The target is a DUF1905 domain-containing protein from the Bacteroidota/Chlorobiota group.

Target sequence: MATPTGSHRFTAPILRQDYGMKQHYAPIPTDLANDYLAHGIRRIVVTMNGRDVRRAIQSSKDGDRFILLGIPLLREIRAGFGDMVEIIMRPDPEPDLVDLGEEFTAVLELDDEAAERFYAMTPGRQRSLALYVTSAKRTETRIARALELAEKIRTRTLYGDRKKEG

Starting minibinder sequence: MSEYEEIARQVLTIIDQEEGLDLAVDKIKTPADIIAAFEQVPPPLADLELYMDLDDPESKKLYEGLKKFLEEEKKKLQ

Structure prediction before any mutation:
Amino acid sequence: MATPTGSHRFTAPILRQDYGMKQHYAPIPTDLANDYLAHGIRRIVVTMNGRDVRRAIQSSKDGDRFILLGIPLLREIRAGFGDMVEIIMRPDPEPDLVDLGEEFTAVLELDDEAAERFYAMTPGRQRSLALYVTSAKRTETRIARALELAEKIRTRTLYGDRKKEG
Amino acid sequence: MSEYEEIARQVLTIIDQEEGLDLAVDKIKTPADIIAAFEQVPPPLADLELYMDLDDPESKKLYEGLKKFLEEEKKKLQ
């Protein structure tokens, strides 16, 4: 495999762990995944049945490489254990980029204090807040959540915040 | 219940790896750490039903036990 700068297409079975909560997963061809990891690329974009999702390459102790497939994704692509799925895989071009969606972006552009504090958060925290907004299906809900978050950023009353004064 | 602590870690792992929330699941040591990690998950994504297969009887038992475990541990932190 050349340096992973483009897309790679493969077909994989949807498998299921036989322990714990029985997570579904799809194996990644070992050479492809090892080439990604050798270049420091752990986060990827995969397309399955027209749905793009971000994943992290997972590894077993034996060096097997795979991606986890959550129940919501399986329902969206209408696939399950034992099915074969076509996967188009590519490096995440901006693994630290947080997708805020249009509404939250606009709210933060108009609120310098909230934006300053938001962009000082870790990428993971930023993603949590972005997902709170973008998970809503309706535009008016996304706007309302974005405005709610901007206010709570300013007042330090976000979910996951602790009201301890130290 | 160490079993439910393990299942909680599995749920948090899939959430974190799918969404990139930086929950640091490998550093979770206590039930209080588990509750704190779940508190970082955006509420629309925090429902256990999103991650556990309720059509599988064994998974459903784990779901019910985990739900009770999390409720009990959250009460201890009030």

All structures and binding effects here are computed, with a model scoring each interface, and none is measured.

The first variant combines the binder mutations Q17D and L21Y and is predicted to strongly destabilize the complex. In the starting design, which serves as the baseline, binder Q17 rests against target Q58 and L68 and hydrogen bonds through its backbone to target R43. Binder L21 lies against target R127 and S128. The variant cannot be placed reliably on the target, and neither mutation can be blamed individually. Both are discarded.

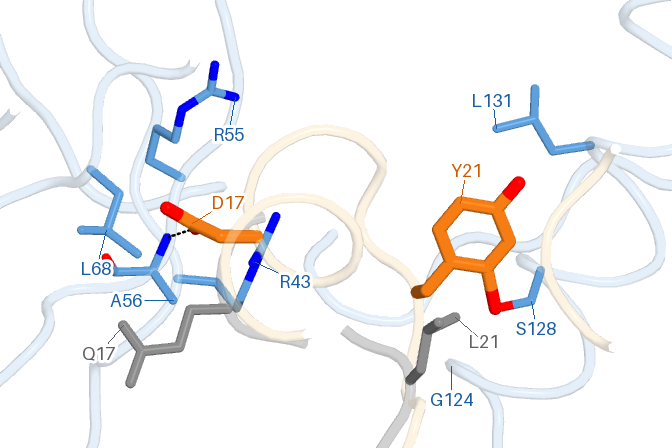
Q17D and L21Y near target R43, L68 and S128, with old side chains in gray, new ones in orange and target residues in blue. Throughout, dashed lines are the polar contacts of just the one model drawn; the text follows the consensus of the predictions, so the two can differ.

E39D with D56I is predicted to be neutral. Binder E39 forms a salt bridge with target R162, whereas the shorter D39 only grazes target Y159. Isoleucine at loop position 56 removes a salt bridge to target K22, and binder E58 loses its own bridge to that lysine. These charge pairs therefore seem to contribute little. The baseline is unchanged.

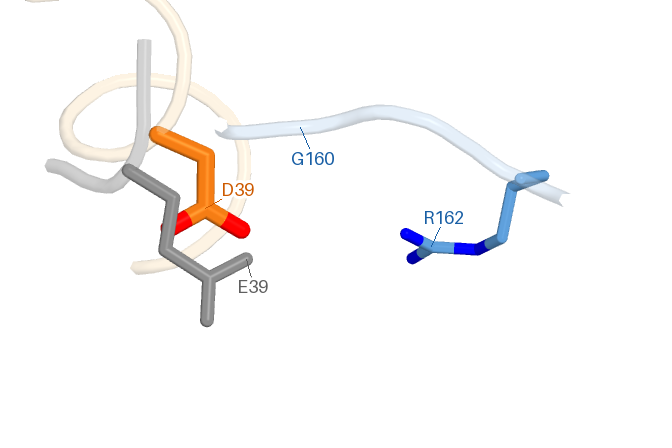
E39D beside target G160 and R162.

For Q17E with Y51F, the predicted effect is strongly negative, and the pair is dropped. Glutamate puts a charge where binder Q17 meets target Q58 and L68, while phenylalanine removes the hydroxyl from a loop residue that only brushes target M21 and I71. No dependable binding mode emerges. Both variants with an acid at position 17 fare badly, suggesting that negative charge is unwelcome there, although each carries a second mutation.

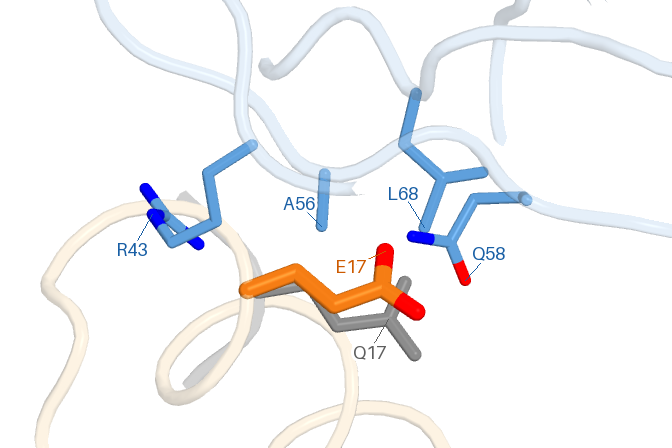
Q17E overlaid on the baseline pose, with target R43, A56, Q58 and L68.

I7Q with Q17N is level with the baseline by the score and is not adopted. In the binder's first helix, N17 retains the contacts with target R43 and L68 and adds a hydrogen bond to the backbone of target A56. Binder Q7 stays against target G20 and bonds to the backbone of target M21, as binder Q10 loses its equivalent bond. A neutral amide of either length appears acceptable at position 17.

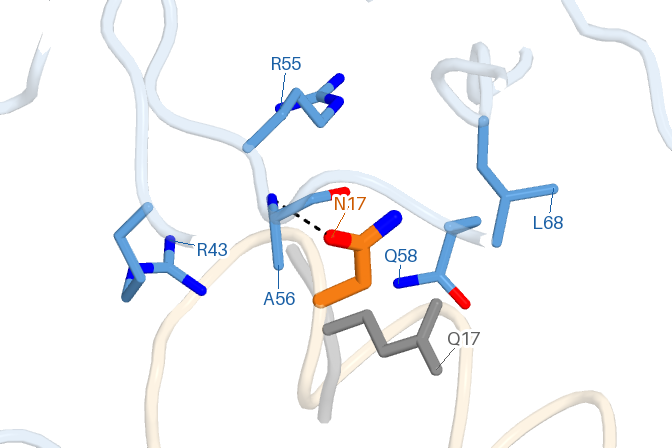
Q17N among target R43, R55, A56, Q58 and L68.

I14T is predicted to leave the stability of the complex about the same. Binder I14, in the first helix, sits against target Q23, L68 and G70, while the smaller threonine hydrogen bonds to Q23 instead. That polar contact may offset the lost packing. The baseline keeps I14.

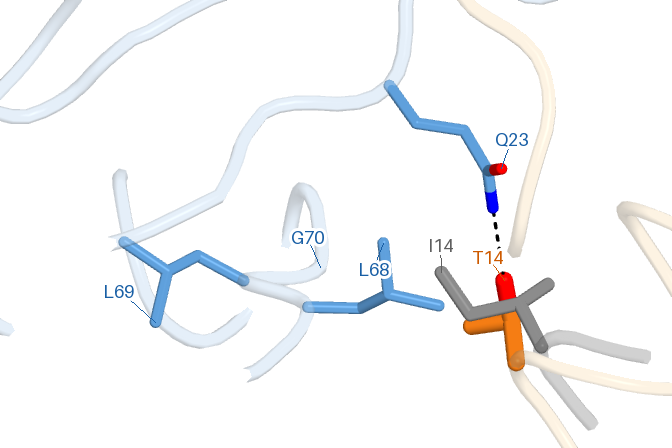
I14T with target Q23, L68, L69 and G70.

E39D alone has a neutral predicted effect and is not carried forward. Shortening this side chain in the binder's second helix again removes the salt bridge to target R162, leaving only glancing contact with target Y159 and G160. The bridge looks dispensable.

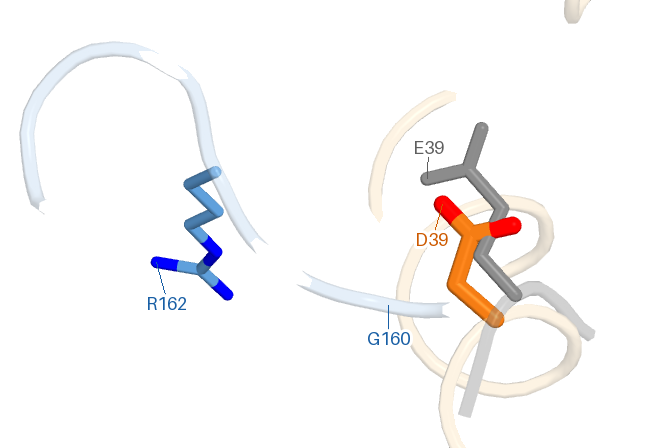
The single mutation E39D near target G160 and R162.

Q40Y with E58L is far inferior by the score. Binder Q40 hydrogen bonds to target R125, to the backbone of target G160 and, through its own backbone, to target S128. Binder E58 pairs with target K22. The variant has no trustworthy bound arrangement and is rejected. Since the E58 bridge disappears without penalty in an earlier variant, the bulky tyrosine is the likelier cause, but its effect is not isolated.

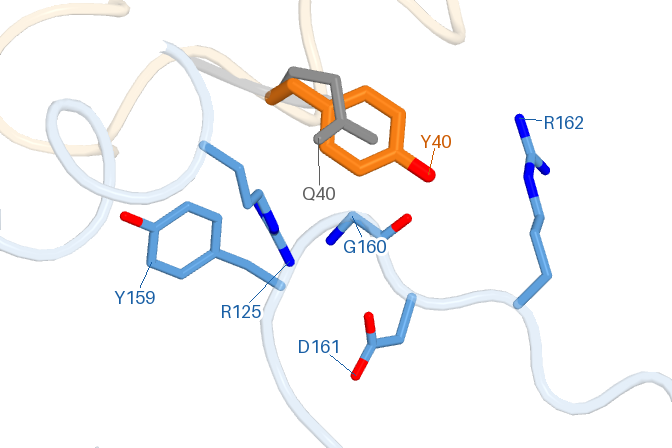
Q40Y overlaid on the baseline pose, near target R125, Y159, G160 and R162.

G20L is predicted to be deleterious. Binder G20, in the loop after the first helix, makes a backbone hydrogen bond to target R127. Leucine keeps it and adds packing against target R43, R54 and R127, but binder Q40 loses its bond to target R125 and binder E39 its salt bridge. A side chain here may strain the loop or alter how the binder sits, outweighing the added contact. Glycine stays.

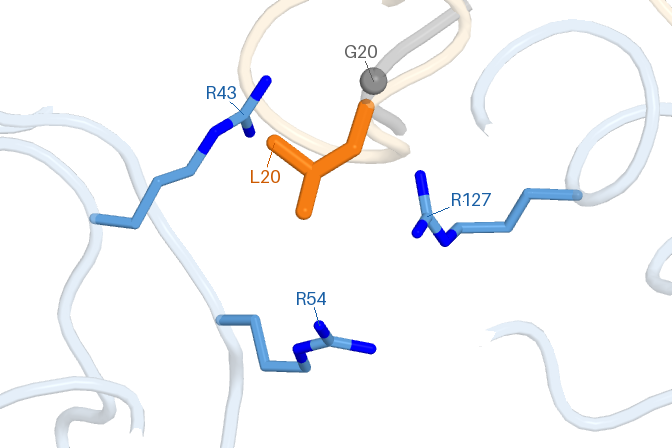
G20L with target R43, R54 and R127.

The mutation D56E is predicted to be neutral. Despite keeping its charge, the longer binder residue makes only faint contact with target K22 in place of the salt bridge. As with D56I, losing this pairing seems to cost little. The baseline retains D56.

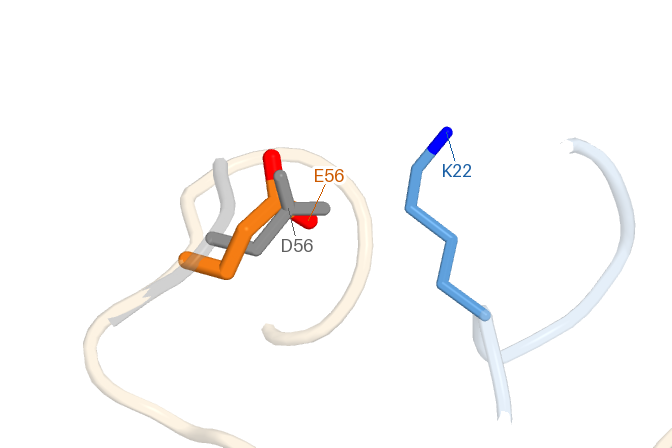
D56E next to target K22.

V41Q is predicted to destabilize the complex and is set aside. Binder V41 only skims target S128 and Y159, and the variant's placement is uncertain, so the contacts do not explain the result. One possibility is that a nonpolar residue here supports the adjoining binder prolines P42, P43 and P44, which lie against target Y132.

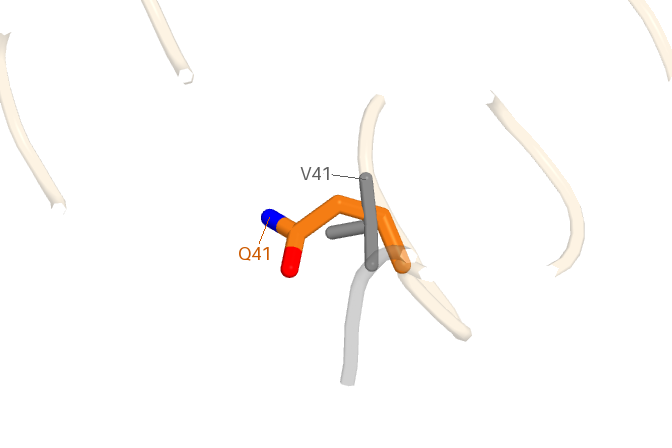
V41Q overlaid on the baseline pose, with no target residue close enough to draw.

Together, V11R and Y51K have a strongly negative predicted effect. Binder V11 presses against target M21, and binder Y51 lightly contacts the same methionine and target I71. The variant finds no convincing position on the target. Long, positively charged side chains plausibly suit these nonpolar partners poorly, especially on a surface already rich in arginine, though their separate effects are unknown. Neither is kept.

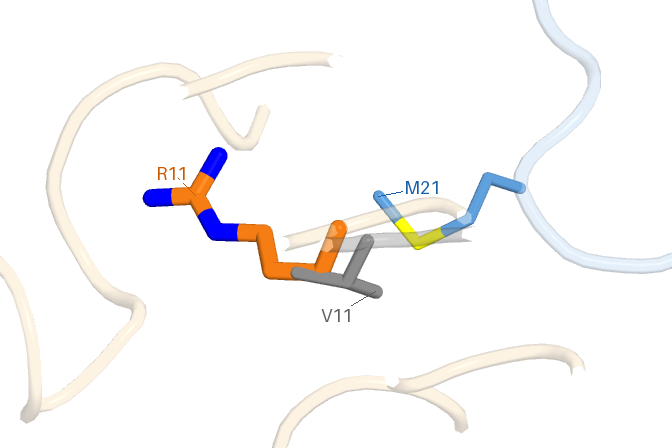
V11R beside target M21.

Q17F is predicted to be highly deleterious. An aromatic ring replaces the binder amide that lies against target Q58 and L68, and the bound arrangement becomes unreliable. This single mutation shows that position 17 is sensitive in its own right. Taken with the D, E and N variants, it suggests a preference for a modestly sized, uncharged polar group. Q17 remains.

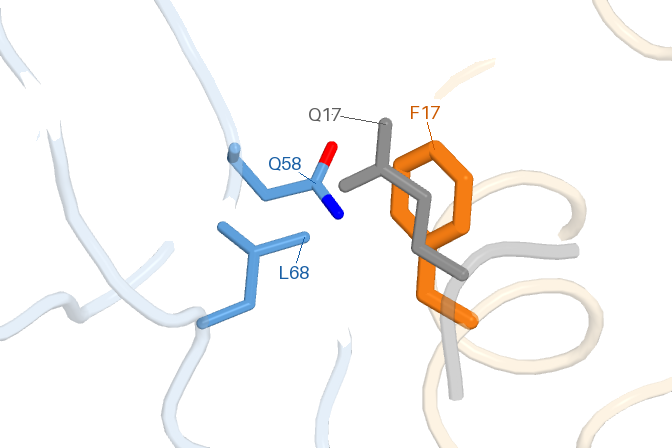
Q17F with target Q58 and L68.

By the score, E18Y is far inferior to the baseline. Binder E18, near the end of the first helix, forms a salt bridge with target R55 and a hydrogen bond to the backbone of target G70. The tyrosine variant cannot be docked with confidence and is discarded. Lost charge, added bulk or both could be responsible.

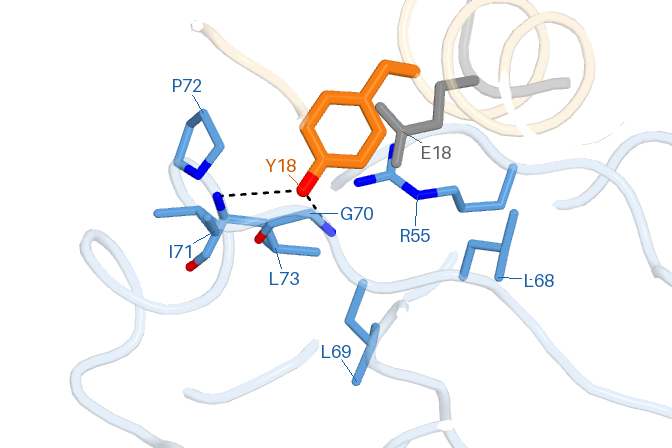
E18Y near target R55, L68, G70 and L73.

The predicted effect of L21D is negative. Binder L21 rests on target R127 and S128, whereas aspartate hardly reaches target G124 and R125. The binder shifts, gaining hydrogen bonds through Q17 and E18 but losing those from binder G20 to target R127 and from binder E18 to target G70. Leucine probably helps seat this loop in a way that an acid cannot, even with arginines nearby. It stays in the baseline.

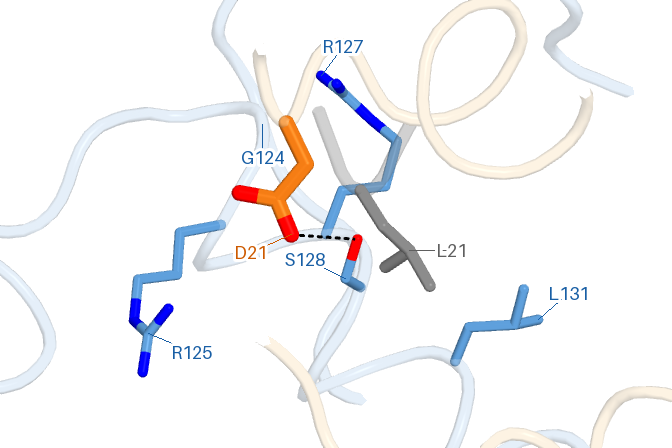
L21D among target G124, R125, R127, S128 and L131.

E19F is predicted to stabilize the complex. At the end of the binder's first helix, both the old and new residues lie against target L131, but a phenyl ring is a more natural partner for leucine than a charged glutamate. This hydrophobic match likely accounts for the gain. Elsewhere, binder Q17 acquires a hydrogen bond to the backbone of target A56, binder E18 loses packing against target R55 while keeping the salt bridge, and the binder's E39 bridge disappears. The E19F design becomes the baseline.

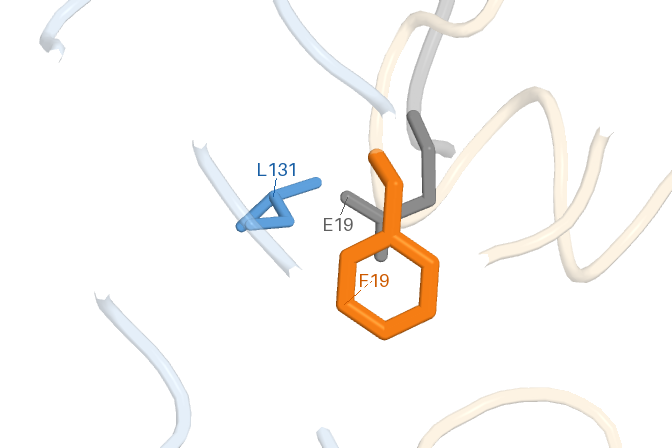
E19F beside target L131.

On this baseline, E18Q with F19H is predicted to be deleterious. Binder Q18 cannot form the salt bridge with target R55 and only grazes it. Binder H19 still meets target L131, but with a smaller, more polar ring, and binder Q17 loses its bond to target A56. Either mutation could explain the decline. E18 and F19 are retained.

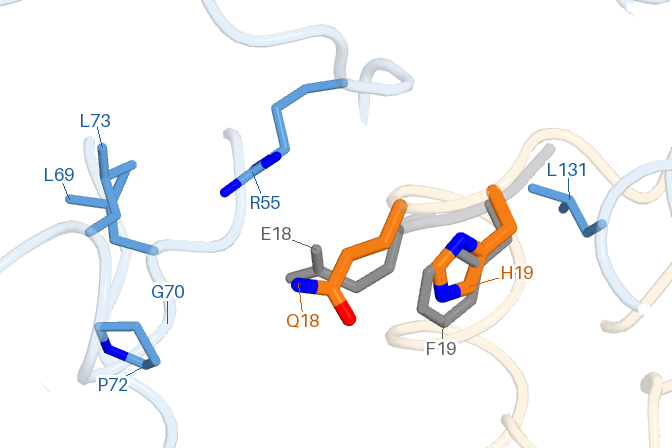
E18Q and F19H near target R55, G70, L73 and L131.

A36E with V41I is superior by the score, and both mutations join E19F in the baseline. Position 36, in the binder's second helix, has no persistent contact with the target before or after. Binder I41, like valine, only brushes target S128 and Y159. The contacts thus leave the gain unexplained. Better support for the proline-rich loop or longer-range attraction to the basic target surface is conceivable, but neither mutation can be credited alone.

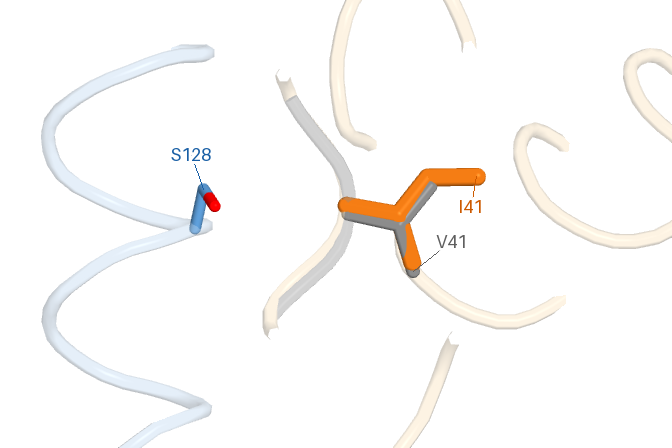
V41I near target S128.

The best design overall carries E19F, A36E and V41I. It is far superior to the starting design by the score, and its interface is predicted with confidence.

Final minibinder sequence: MSEYEEIARQVLTIIDQEFGLDLAVDKIKTPADIIEAFEQIPPPLADLELYMDLDDPESKKLYEGLKKFLEEEKKKLQ

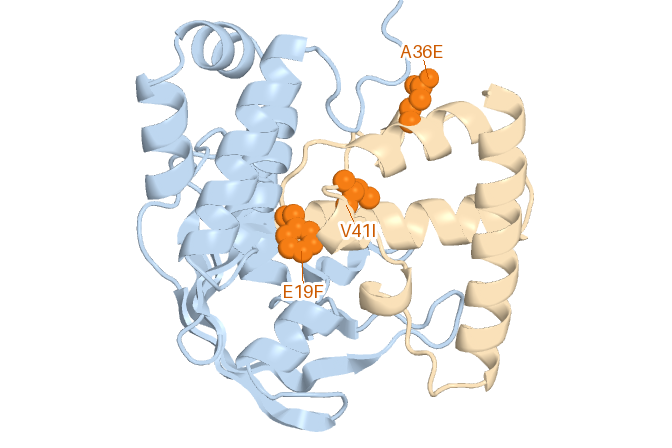
The whole final complex, with the target in pale blue, the binder in pale orange and the side chains from E19F, A36E and V41I as orange spheres.

The predictions favor a binder that engages this target mainly through its first helix and two loop segments. Along the helix, binder I7, Q10 and V11 cover target G20 and M21, and binder I14 meets target L68 and G70. Position 17 appears to need a neutral amide near target A56 and L68, position 18 an acid for target R55, and position 19 does best with a hydrophobic ring on target L131. In the following loop, glycine is favored at 20, where the backbone bonds to target R127, and leucine at 21, against target S128. Farther along, binder Q40 hydrogen bonds to target R125 and S128, and a branched nonpolar residue at 41 leads into the prolines that cover target Y132. Isoleucine there is favored in combination with E36.

The salt bridges from binder positions 39, 56 and 58 appear optional, and threonine is tolerated at 14. The predictions disfavor phenylalanine at 17, tyrosine at 18, leucine at 20, aspartate at 21 and glutamine at 41. On the less certain evidence of paired mutations, they also argue against acids at 17, positive charges at 11 and 51, and tyrosine at 21 or 40.